The starting design was an antibody Fv modelled against a PH domain-containing protein from Micromonospora.

Target: MASTALTADHLHIRFTAGERMWIRREHLTVPLTAVRDATAVTEPLRLARGARSGLAVSGFVKIGTWGVLGGPRQLVSARAGQPGLHLTVDRAVTGYDEILLSDPTAPTVADAIRHATRSRP

Starting design: VH: EVQLVESGGGLVQPGGSLRLSCAASGFTFSDYDMNWVRQAPGKGLEWVSYISDDGSYIYYADSVKGRFTISRDNAKNSLYLQMNSLRAEDTAVYYCARFGGSYDLDSSDYDSYYWGQGTLVTVSS VL: DIVMTQSPLSLPVTPGEPASISCRSSQSLDVFDGLTFLDWYLQKPGQSPQLLIYLASNRYSGVPDRFSGSGSGTDFTLKISRVEAEDVGVYYCMQLLPPTTFGQGTRLEIK

Folding the sequences together gives this model.
Amino acid sequence: MASTALTADHLHIRFTAGERMWIRREHLTVPLTAVRDATAVTEPLRLARGARSGLAVSGFVKIGTWGVLGGPRQLVSARAGQPGLHLTVDRAVTGYDEILLSDPTAPTVADAIRHATRSRP
Amino acid sequence: EVQLVESGGGLVQPGGSLRLSCAASGFTFSDYDMNWVRQAPGKGLEWVSYISDDGSYIYYADSVKGRFTISRDNAKNSLYLQMNSLRAEDTAVYYCARFGGSYDLDSSDYDSYYWGQGTLVTVSS
Amino acid sequence: DIVMTQSPLSLPVTPGEPASISCRSSQSLDVFDGLTFLDWYLQKPGQSPQLLIYLASNRYSGVPDRFSGSGSGTDFTLKISRVEAEDVGVYYCMQLLPPTTFGQGTRLEIK
Repeated sequence: MASTALTADHLHIRFTAGERMWIRREHLTVPLTAVRDATAVTEPLRLARGARSGLAVSGFVKIGTWGVLGGPRQLVSARAGQPGLHLTVDRAVTGYDEILLSDPTAPTVADAIRHATRSRP
Repeated sequence: EVQLVESGGGLVQPGGSLRLSCAASGFTFSDYDMNWVRQAPGKGLEWVSYISDDGSYIYYADSVKGRFTISRDNAKNSLYLQMNSLRAEDTAVYYCARFGGSYDLDSSDYDSYYWGQGTLVTVSS
Repeated sequence: DIVMTQSPLSLPVTPGEPASISCRSSQSLDVFDGLTFLDWYLQKPGQSPQLLIYLASNRYSGVPDRFSGSGSGTDFTLKISRVEAEDVGVYYCMQLLPPTTFGQGTRLEIK
């Protein structure tokens, strides 16, 4: 699964070799100023919406980009049986409207991101 | 409780057309990719066509490309296979199938793959 | 498309003896971190196919523990530790990556 590392001013996302095949990048660095919201979700697979460029095996995994023909553009690395991190982000900065990542520690990471971003305009 | 019920099979002459339907119930049809699989008499399973949950990705087996068209109507919980220019080798039982895991965490995680009962298509003079 | 090749295609077995069925894919099915997209089905005479093993090694609900799946990458095996009369039918491997493809089938018969 993708890993996250939160610094004072950035969220660093690193993808595994398997994820990189579908996402076409090794990592993504998101400035916290570009994060509008961060939540933990229990069923991240259900939040990927619209046309896709990537892998989907129904009920098991979704990896890639959703919303490619309309709607929010989502970066997705999600699997069954895991909670997920759901980020709403600035598209001009990140290239995406939303980021969905399966992460067993999603509640803790989401809270940390929300705390780090609450004082921002 | 989940049901997939195929219909529309029958006898047709070579070069003819048939439209198969699959009525889905007992699950949120629009969440799932769907497949058509066929089995000629006495032969193995052959995948025919795939359509993604929203219809944006469609694939066909080489043996049916240009002749068969898969579609879905998510408002009617229905999957379709339009079969044109039928050949004797298209004679088979056609199954509607859902493969993969469940999105519903409250249901049994292991009760997630479904096949219909099949509908027979016979292409003969 | 990913080609699935089974062997043997015919498997006569004495009841109580073990059985082993091999499946090979033309490409790796380990395309996502820790998941192997390979399933095993049994089709008993006159029935629709029934899932035995999903994701290479997980028994589906209600499947007896004499059935086991193993393998990764391109080589997969279904084993039956002690064959029973009810195990008669045709066994298929199936890969889950779009577009889904099947092996040719292995007919298991009691001799």

Residues are numbered sequentially along each chain, not by an antibody scheme. The two chains sat around the target's stretch from Val57 to Val61. Heavy Asp33 and Gly101 hydrogen-bonded to target Ser58, while heavy Tyr103 lay against target Leu45, Arg46 and Gly59. Heavy Tyr113 and light Leu55 and Leu96 gathered at target Phe60. Further out, CDR-H2 met target Ala51 and Arg52, and CDR-L1 reached target Trp22 and Arg79.

All structures and binding outcomes here were computed, and none was confirmed by experiment.

## Round 1: light L35W/A56L

Applied to the starting design, light L35W/A56L was predicted to favor binding. Light Leu35 had only grazed target Arg79, whereas tryptophan rested against target Phe60, Arg79 and Ala80, although light Asp33 lost a hydrogen bond to target Met1. A broad indole suits both aromatic and arginine neighbors. Light 56 made no lasting contact either way, so tryptophan was the likelier, though unproven, contributor. Both swaps entered the parent sequence, the best design so far.

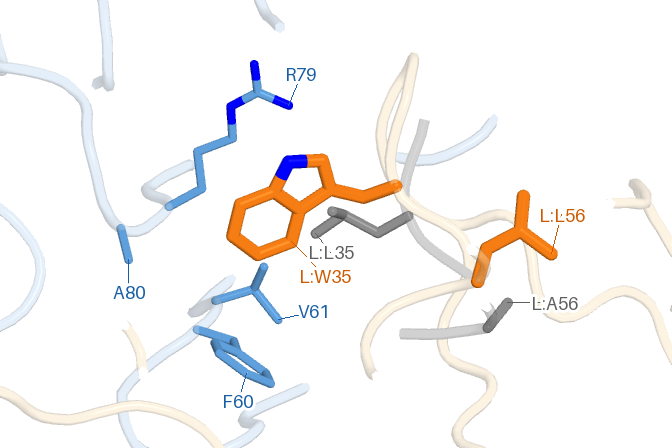
Light L35W/A56L, with old side chains gray, new ones orange, and target Phe60, Val61, Arg79 and Ala80 blue. Dashes in these pictures mark polar contacts in a single prediction; some don't hold up in repeat predictions, and the text doesn't count them.

## Round 2: heavy L105N, light L55Y

Heavy L105N with light L55Y seemed to leave predicted affinity lower. The polar asparagine gave up leucine's contact with target Glu43, while light Tyr55 still met target Phe60. The pose shifted, costing hydrogen bonds to target Ser58 and Arg52 despite some new packing. Either swap could have caused this, and neither was kept.

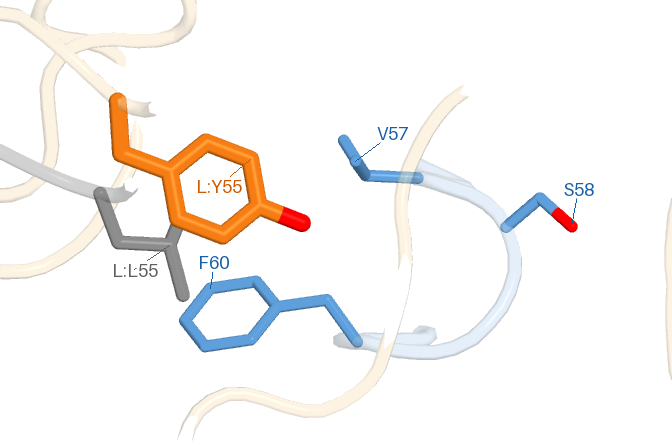
Light L55Y beside target Val57, Ser58 and Phe60.

## Round 3: heavy Y32T/G101F

Benchmarked against the parent sequence, heavy Y32T/G101F ranked far lower for predicted binding. Heavy Tyr32 had brushed target Ser58, and heavy Gly101 had bonded to it backbone to backbone. The variant had no reliable placement. A phenyl ring may not fit so close an approach, though losing the tyrosine could also have mattered.

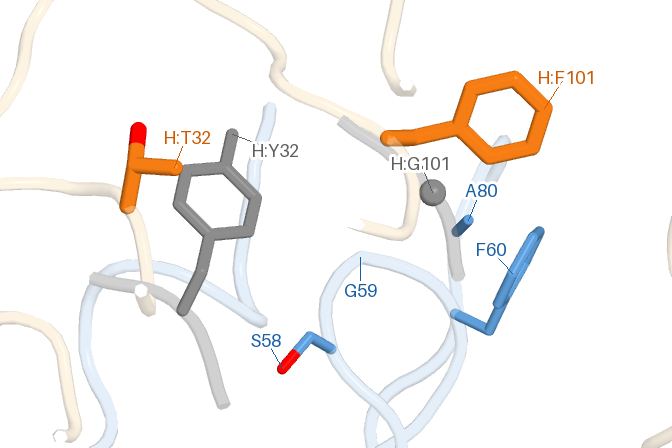
Heavy Y32T/G101F with target Ser58, Gly59, Phe60 and Ala80.

## Round 4: light Y54W

Introducing light Y54W left modelled binding about steady. Either aromatic ring at this framework position lay against target Phe60, so the larger one apparently added little. Heavy Asp33 gained packing with target Ser58, while heavy Tyr57 lost its hydrogen bond to target Arg52. The parent sequence stood.

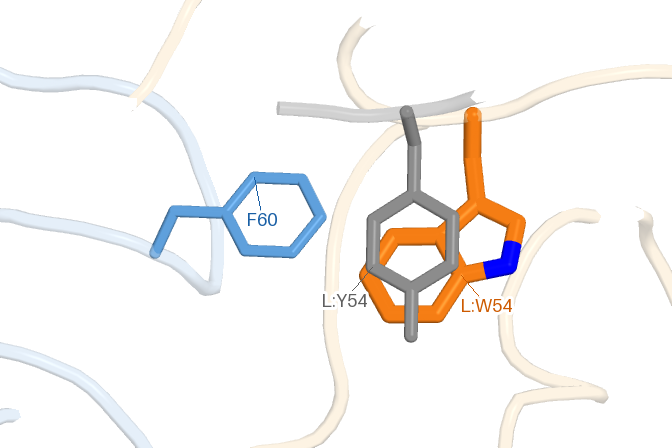
Light Y54W next to target Phe60.

## Round 5: heavy Y103F, light L97F

Set against the parent sequence, heavy Y103F with light L97F was inferior in predicted binding. Heavy Phe103 retained most of tyrosine's packing but lost the hydrogen bonds to target Gly59 and Arg46. Light Phe97 added contact with target Trp22. The missing hydroxyl was a plausible cause, although the paired swap prevented a firm assignment.

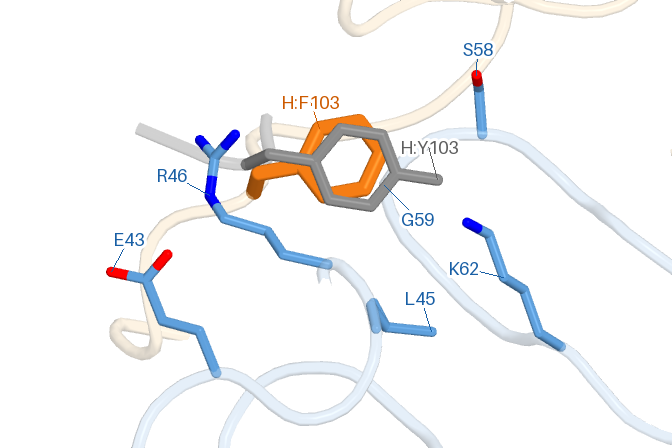
Heavy Y103F among target Leu45, Arg46, Ser58 and Gly59.

## Round 6: light V31E

Applied to the parent sequence, light V31E disfavored binding in the model. Valine had nestled against target Leu55, but glutamate only skimmed target Gly18. Light Phe32 and Trp35 also lost contact with target Arg79 and Ala80, respectively. A charge probably suited this hydrophobic spot poorly and unsettled the loop, and valine stayed.

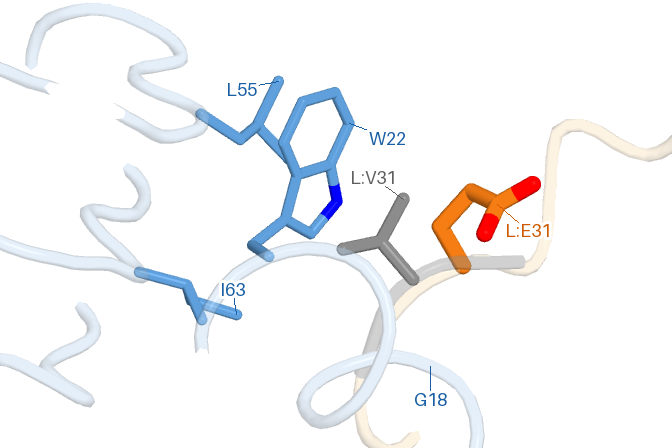
Light V31E with target Gly18, Trp22, Leu55 and Ile63.

## Round 7: heavy D33L/D54Y

Heavy D33L/D54Y appeared to leave computed affinity far lower. Heavy Asp33 had hydrogen-bonded to target Ser58 through both backbone and side chain, while heavy Asp54 lay at the fringe of target Gly50 and Ala51. Leucine cannot supply that side-chain bond, but without a dependable model of the complex, this explanation remained tentative.

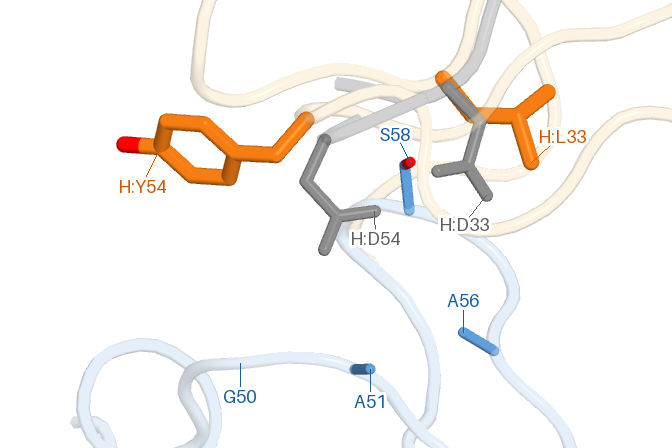
Heavy D33L/D54Y laid onto the parent pose, near target Gly50, Ala51 and Ser58.

## Round 8: heavy Y103D, light W35L

Compared with the parent sequence, heavy Y103D with light W35L ranked far lower for expected binding. The tyrosine had covered target Leu45, Arg46, Ser58 and Gly59, and the tryptophan target Phe60, Arg79 and Ala80. No convincing arrangement emerged, perhaps because both chains had surrendered a broad aromatic surface at once.

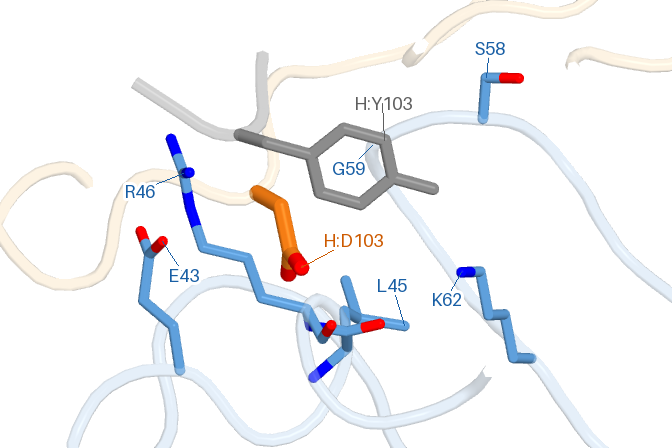
Heavy Y103D overlaid on the parent pose, with target Leu45, Arg46 and Gly59.

## Round 9: heavy D31E/D104Y

Introducing heavy D31E/D104Y gave much looser predicted binding. In the parent sequence, heavy Asp31 had only glancing contact with target Ser58, as had heavy Asp104 with target Arg46. The variant could not be placed with confidence, and those slight contacts did not explain so large a loss.

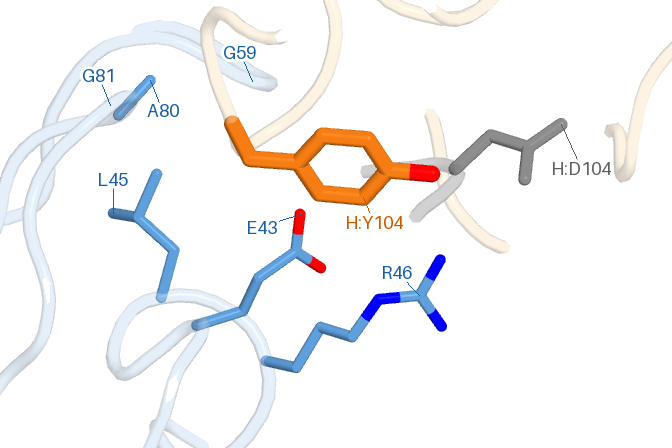
Heavy D104Y superposed on the parent pose, near target Glu43, Leu45 and Arg46.

## Round 10: heavy G100N

When heavy G100N was set against the parent sequence, its computed binding was far inferior. Glycine had sat at the edge of target Val57, Ser58 and Phe60, and asparagine yielded no trustworthy pose. This lone swap suggested that CDR-H3 needed either glycine's small size or its unusual backbone freedom.

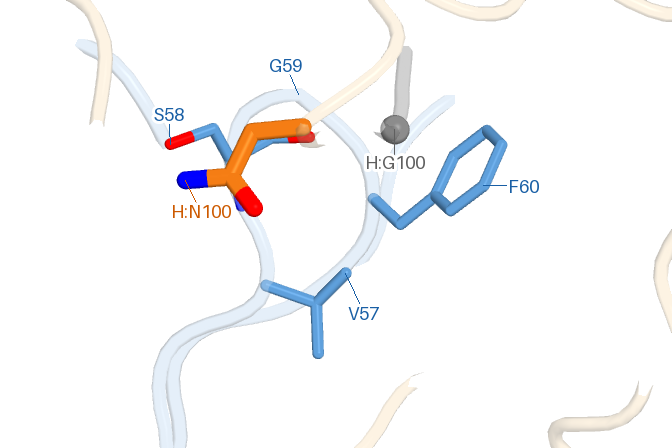
Heavy G100N laid onto the parent pose, beside target Val57, Ser58, Gly59 and Phe60.

## Round 11: heavy Y57N, light F32A

Applied to the parent sequence, heavy Y57N with light F32A favored modelled binding. Heavy Asn57 kept tyrosine's hydrogen bond to the target Arg52 backbone and added one to target Gly50, which heavy Asp54 now bonded too. Light Ala32 retained target Val61 but relinquished target Glu19, Ile63 and Arg79. A compact amide fitting exposed backbone may have outweighed that loss. Both swaps were carried forward.

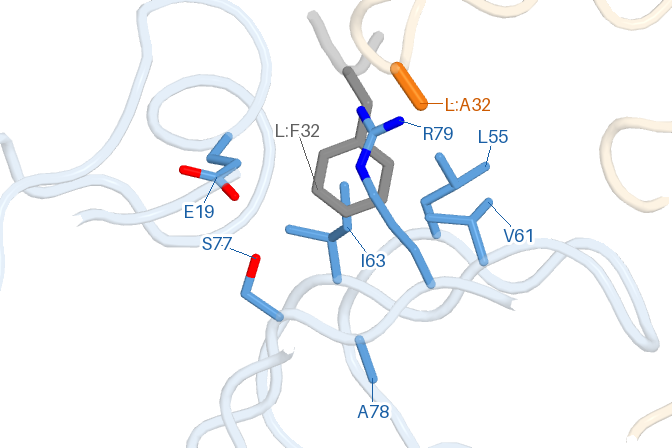
Light F32A with target Glu19, Val61, Ile63 and Arg79.

## Round 12: heavy D104N, light L96F

Heavy D104N with light L96F seemed to leave expected affinity far lower. Light Phe96 met target Val57 and Phe60 as leucine had, but heavy Tyr113 lost target Phe60, and light Val31 lost a hydrogen bond to target Trp22. Heavy Asn104 removed a negative charge near target Arg46. Crowding, weaker electrostatic attraction or both could have been responsible.

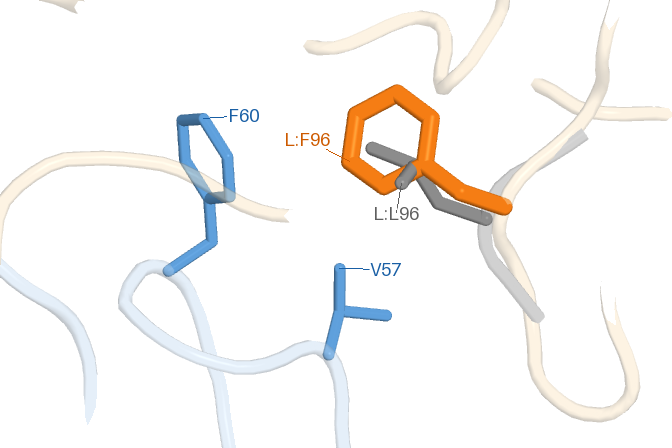
Light L96F beside target Val57 and Phe60.

## Round 13: heavy G101E/Y103S

Benchmarked against the parent sequence, heavy G101E/Y103S ranked much lower for computed binding. Heavy Glu101 lacked glycine's backbone bond to target Ser58, and heavy Ser103 scarcely reached target Leu45, Arg46 and Gly59, which tyrosine had covered. CDR-H3 apparently relied on a close backbone approach beside a large ring, though their shares were not separated.

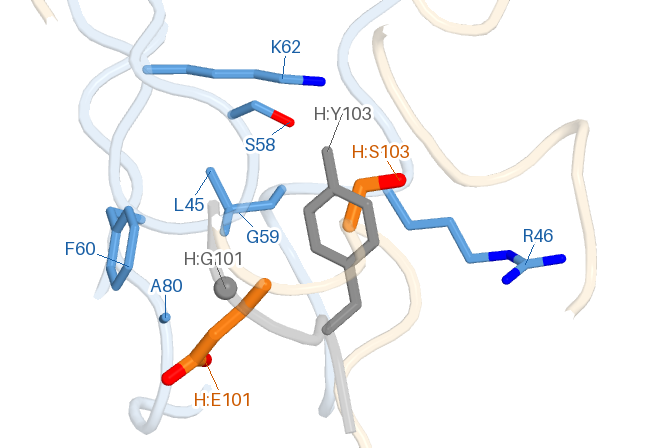
Heavy G101E/Y103S with target Leu45, Arg46, Ser58, Gly59 and Phe60.

## Round 14: heavy F99M/L105G

With heavy F99M/L105G introduced, the prediction was looser binding. Heavy Met99 gained a backbone hydrogen bond to target Ser58, and heavy 105 remained peripheral. However, heavy Tyr113 and light Leu96 both lost their packing with target Phe60. The swaps may have altered the support for CDR-H3, and both were dropped.

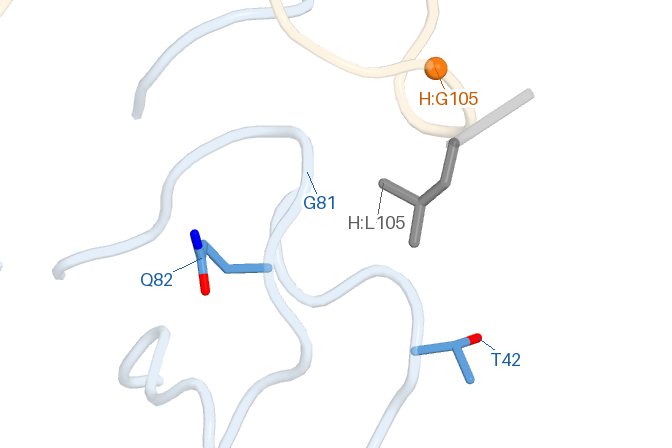
Heavy L105G near target Thr42, Gly81 and Gln82.

## Round 15: light L55V

Set against the parent sequence, light L55V was essentially indistinguishable in predicted binding. Valine touched target Phe60 as leucine had, suggesting that a smaller aliphatic group sufficed, although some contacts with target Leu55, Ser58 and Arg79 lapsed elsewhere. Light Leu55 was retained.

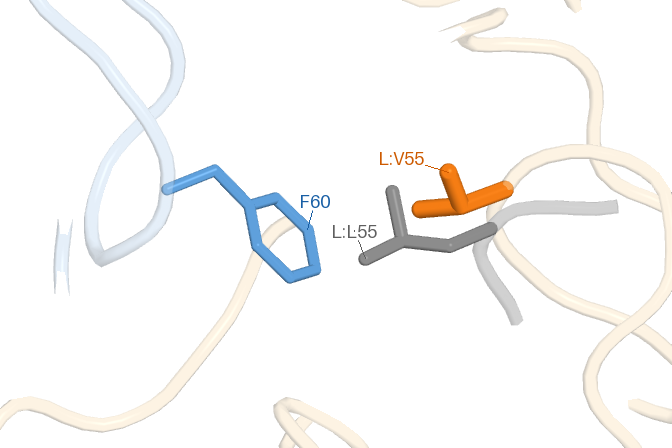
Light L55V next to target Phe60.

## Round 16: heavy S56P

Applied to the parent sequence, heavy S56P was computed to favor binding. Serine had rested on target Gly50, and proline extended this to target Ala51, though light Val31 slipped from target Leu55. The ring probably supplied nonpolar surface and may have stiffened the CDR-H2 turn. The swap joined the parent sequence.

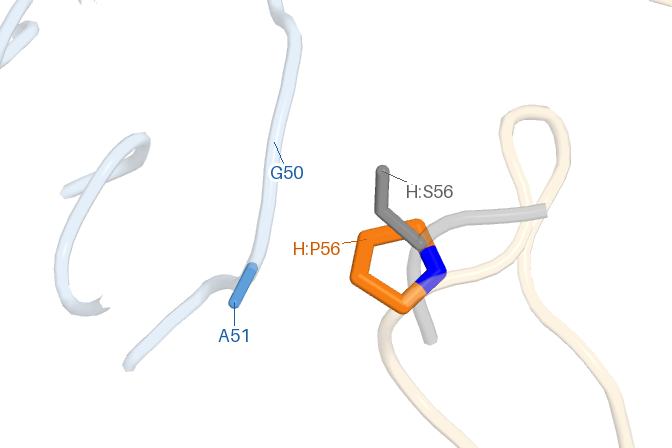
Heavy S56P beside target Gly50 and Ala51.

## Round 17: heavy Y110D, light A32Y

Heavy Y110D with light A32Y appeared to leave predicted affinity higher. Light Tyr32 reached beyond target Val61 to target Glu19, Ile63 and Arg79, recovering the original phenylalanine's contacts. Its polar-tipped ring plausibly suited this mixed patch. Heavy Asp110 gave up a marginal contact with target Phe60, where light Tyr54 gained packing and light Phe37 lost it. Neither swap was tested alone, and both were kept.

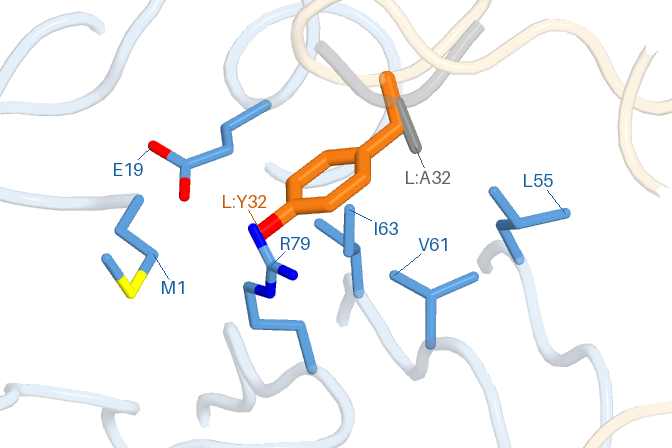
Light A32Y among target Glu19, Val61, Ile63 and Arg79.

## The resulting design

The best design carried heavy S56P/Y57N/Y110D and light F32Y/L35W/A56L. It ranked far above the start for predicted binding, with a confidently modelled interface.

Final design: VH: EVQLVESGGGLVQPGGSLRLSCAASGFTFSDYDMNWVRQAPGKGLEWVSYISDDGPNIYYADSVKGRFTISRDNAKNSLYLQMNSLRAEDTAVYYCARFGGSYDLDSSDDDSYYWGQGTLVTVSS VL: DIVMTQSPLSLPVTPGEPASISCRSSQSLDVYDGWTFLDWYLQKPGQSPQLLIYLLSNRYSGVPDRFSGSGSGTDFTLKISRVEAEDVGVYYCMQLLPPTTFGQGTRLEIK

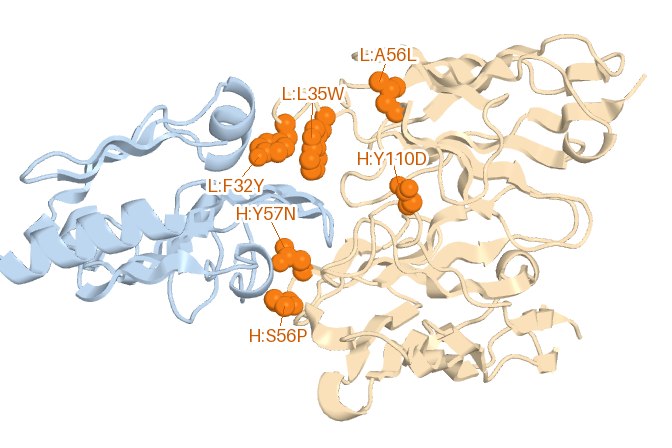
The whole final complex, with the target pale blue, the binder pale orange and side chains that differ from the start as orange spheres.

For this target, the predictions favored a close, hydrogen-bonded approach to its Ser58 and Gly59, with aspartate at heavy 33, glycines at heavy 100 and 101, and tyrosine at heavy 103. Around target Phe60 they favored a hydrophobic rim of light Trp35, Leu96 and heavy Tyr113, tolerating tryptophan at light 54 and valine at light 55. The target loop from Gly50 to Arg52 was best matched by compact residues, proline at heavy 56 and asparagine at heavy 57. In CDR-L1, the preferred design paired nonpolar light Val31 with Tyr32, although an improved variant had also carried alanine at light 32.

The predictions argued against a negative charge at light 31 and against enlarging heavy Gly100. With less certainty, because the swaps came in pairs, they also discouraged replacing heavy Asp33, Gly101, Tyr103 or Asp104, shrinking heavy Leu105, and adding bulk at light 55 or 96 beside target Phe60.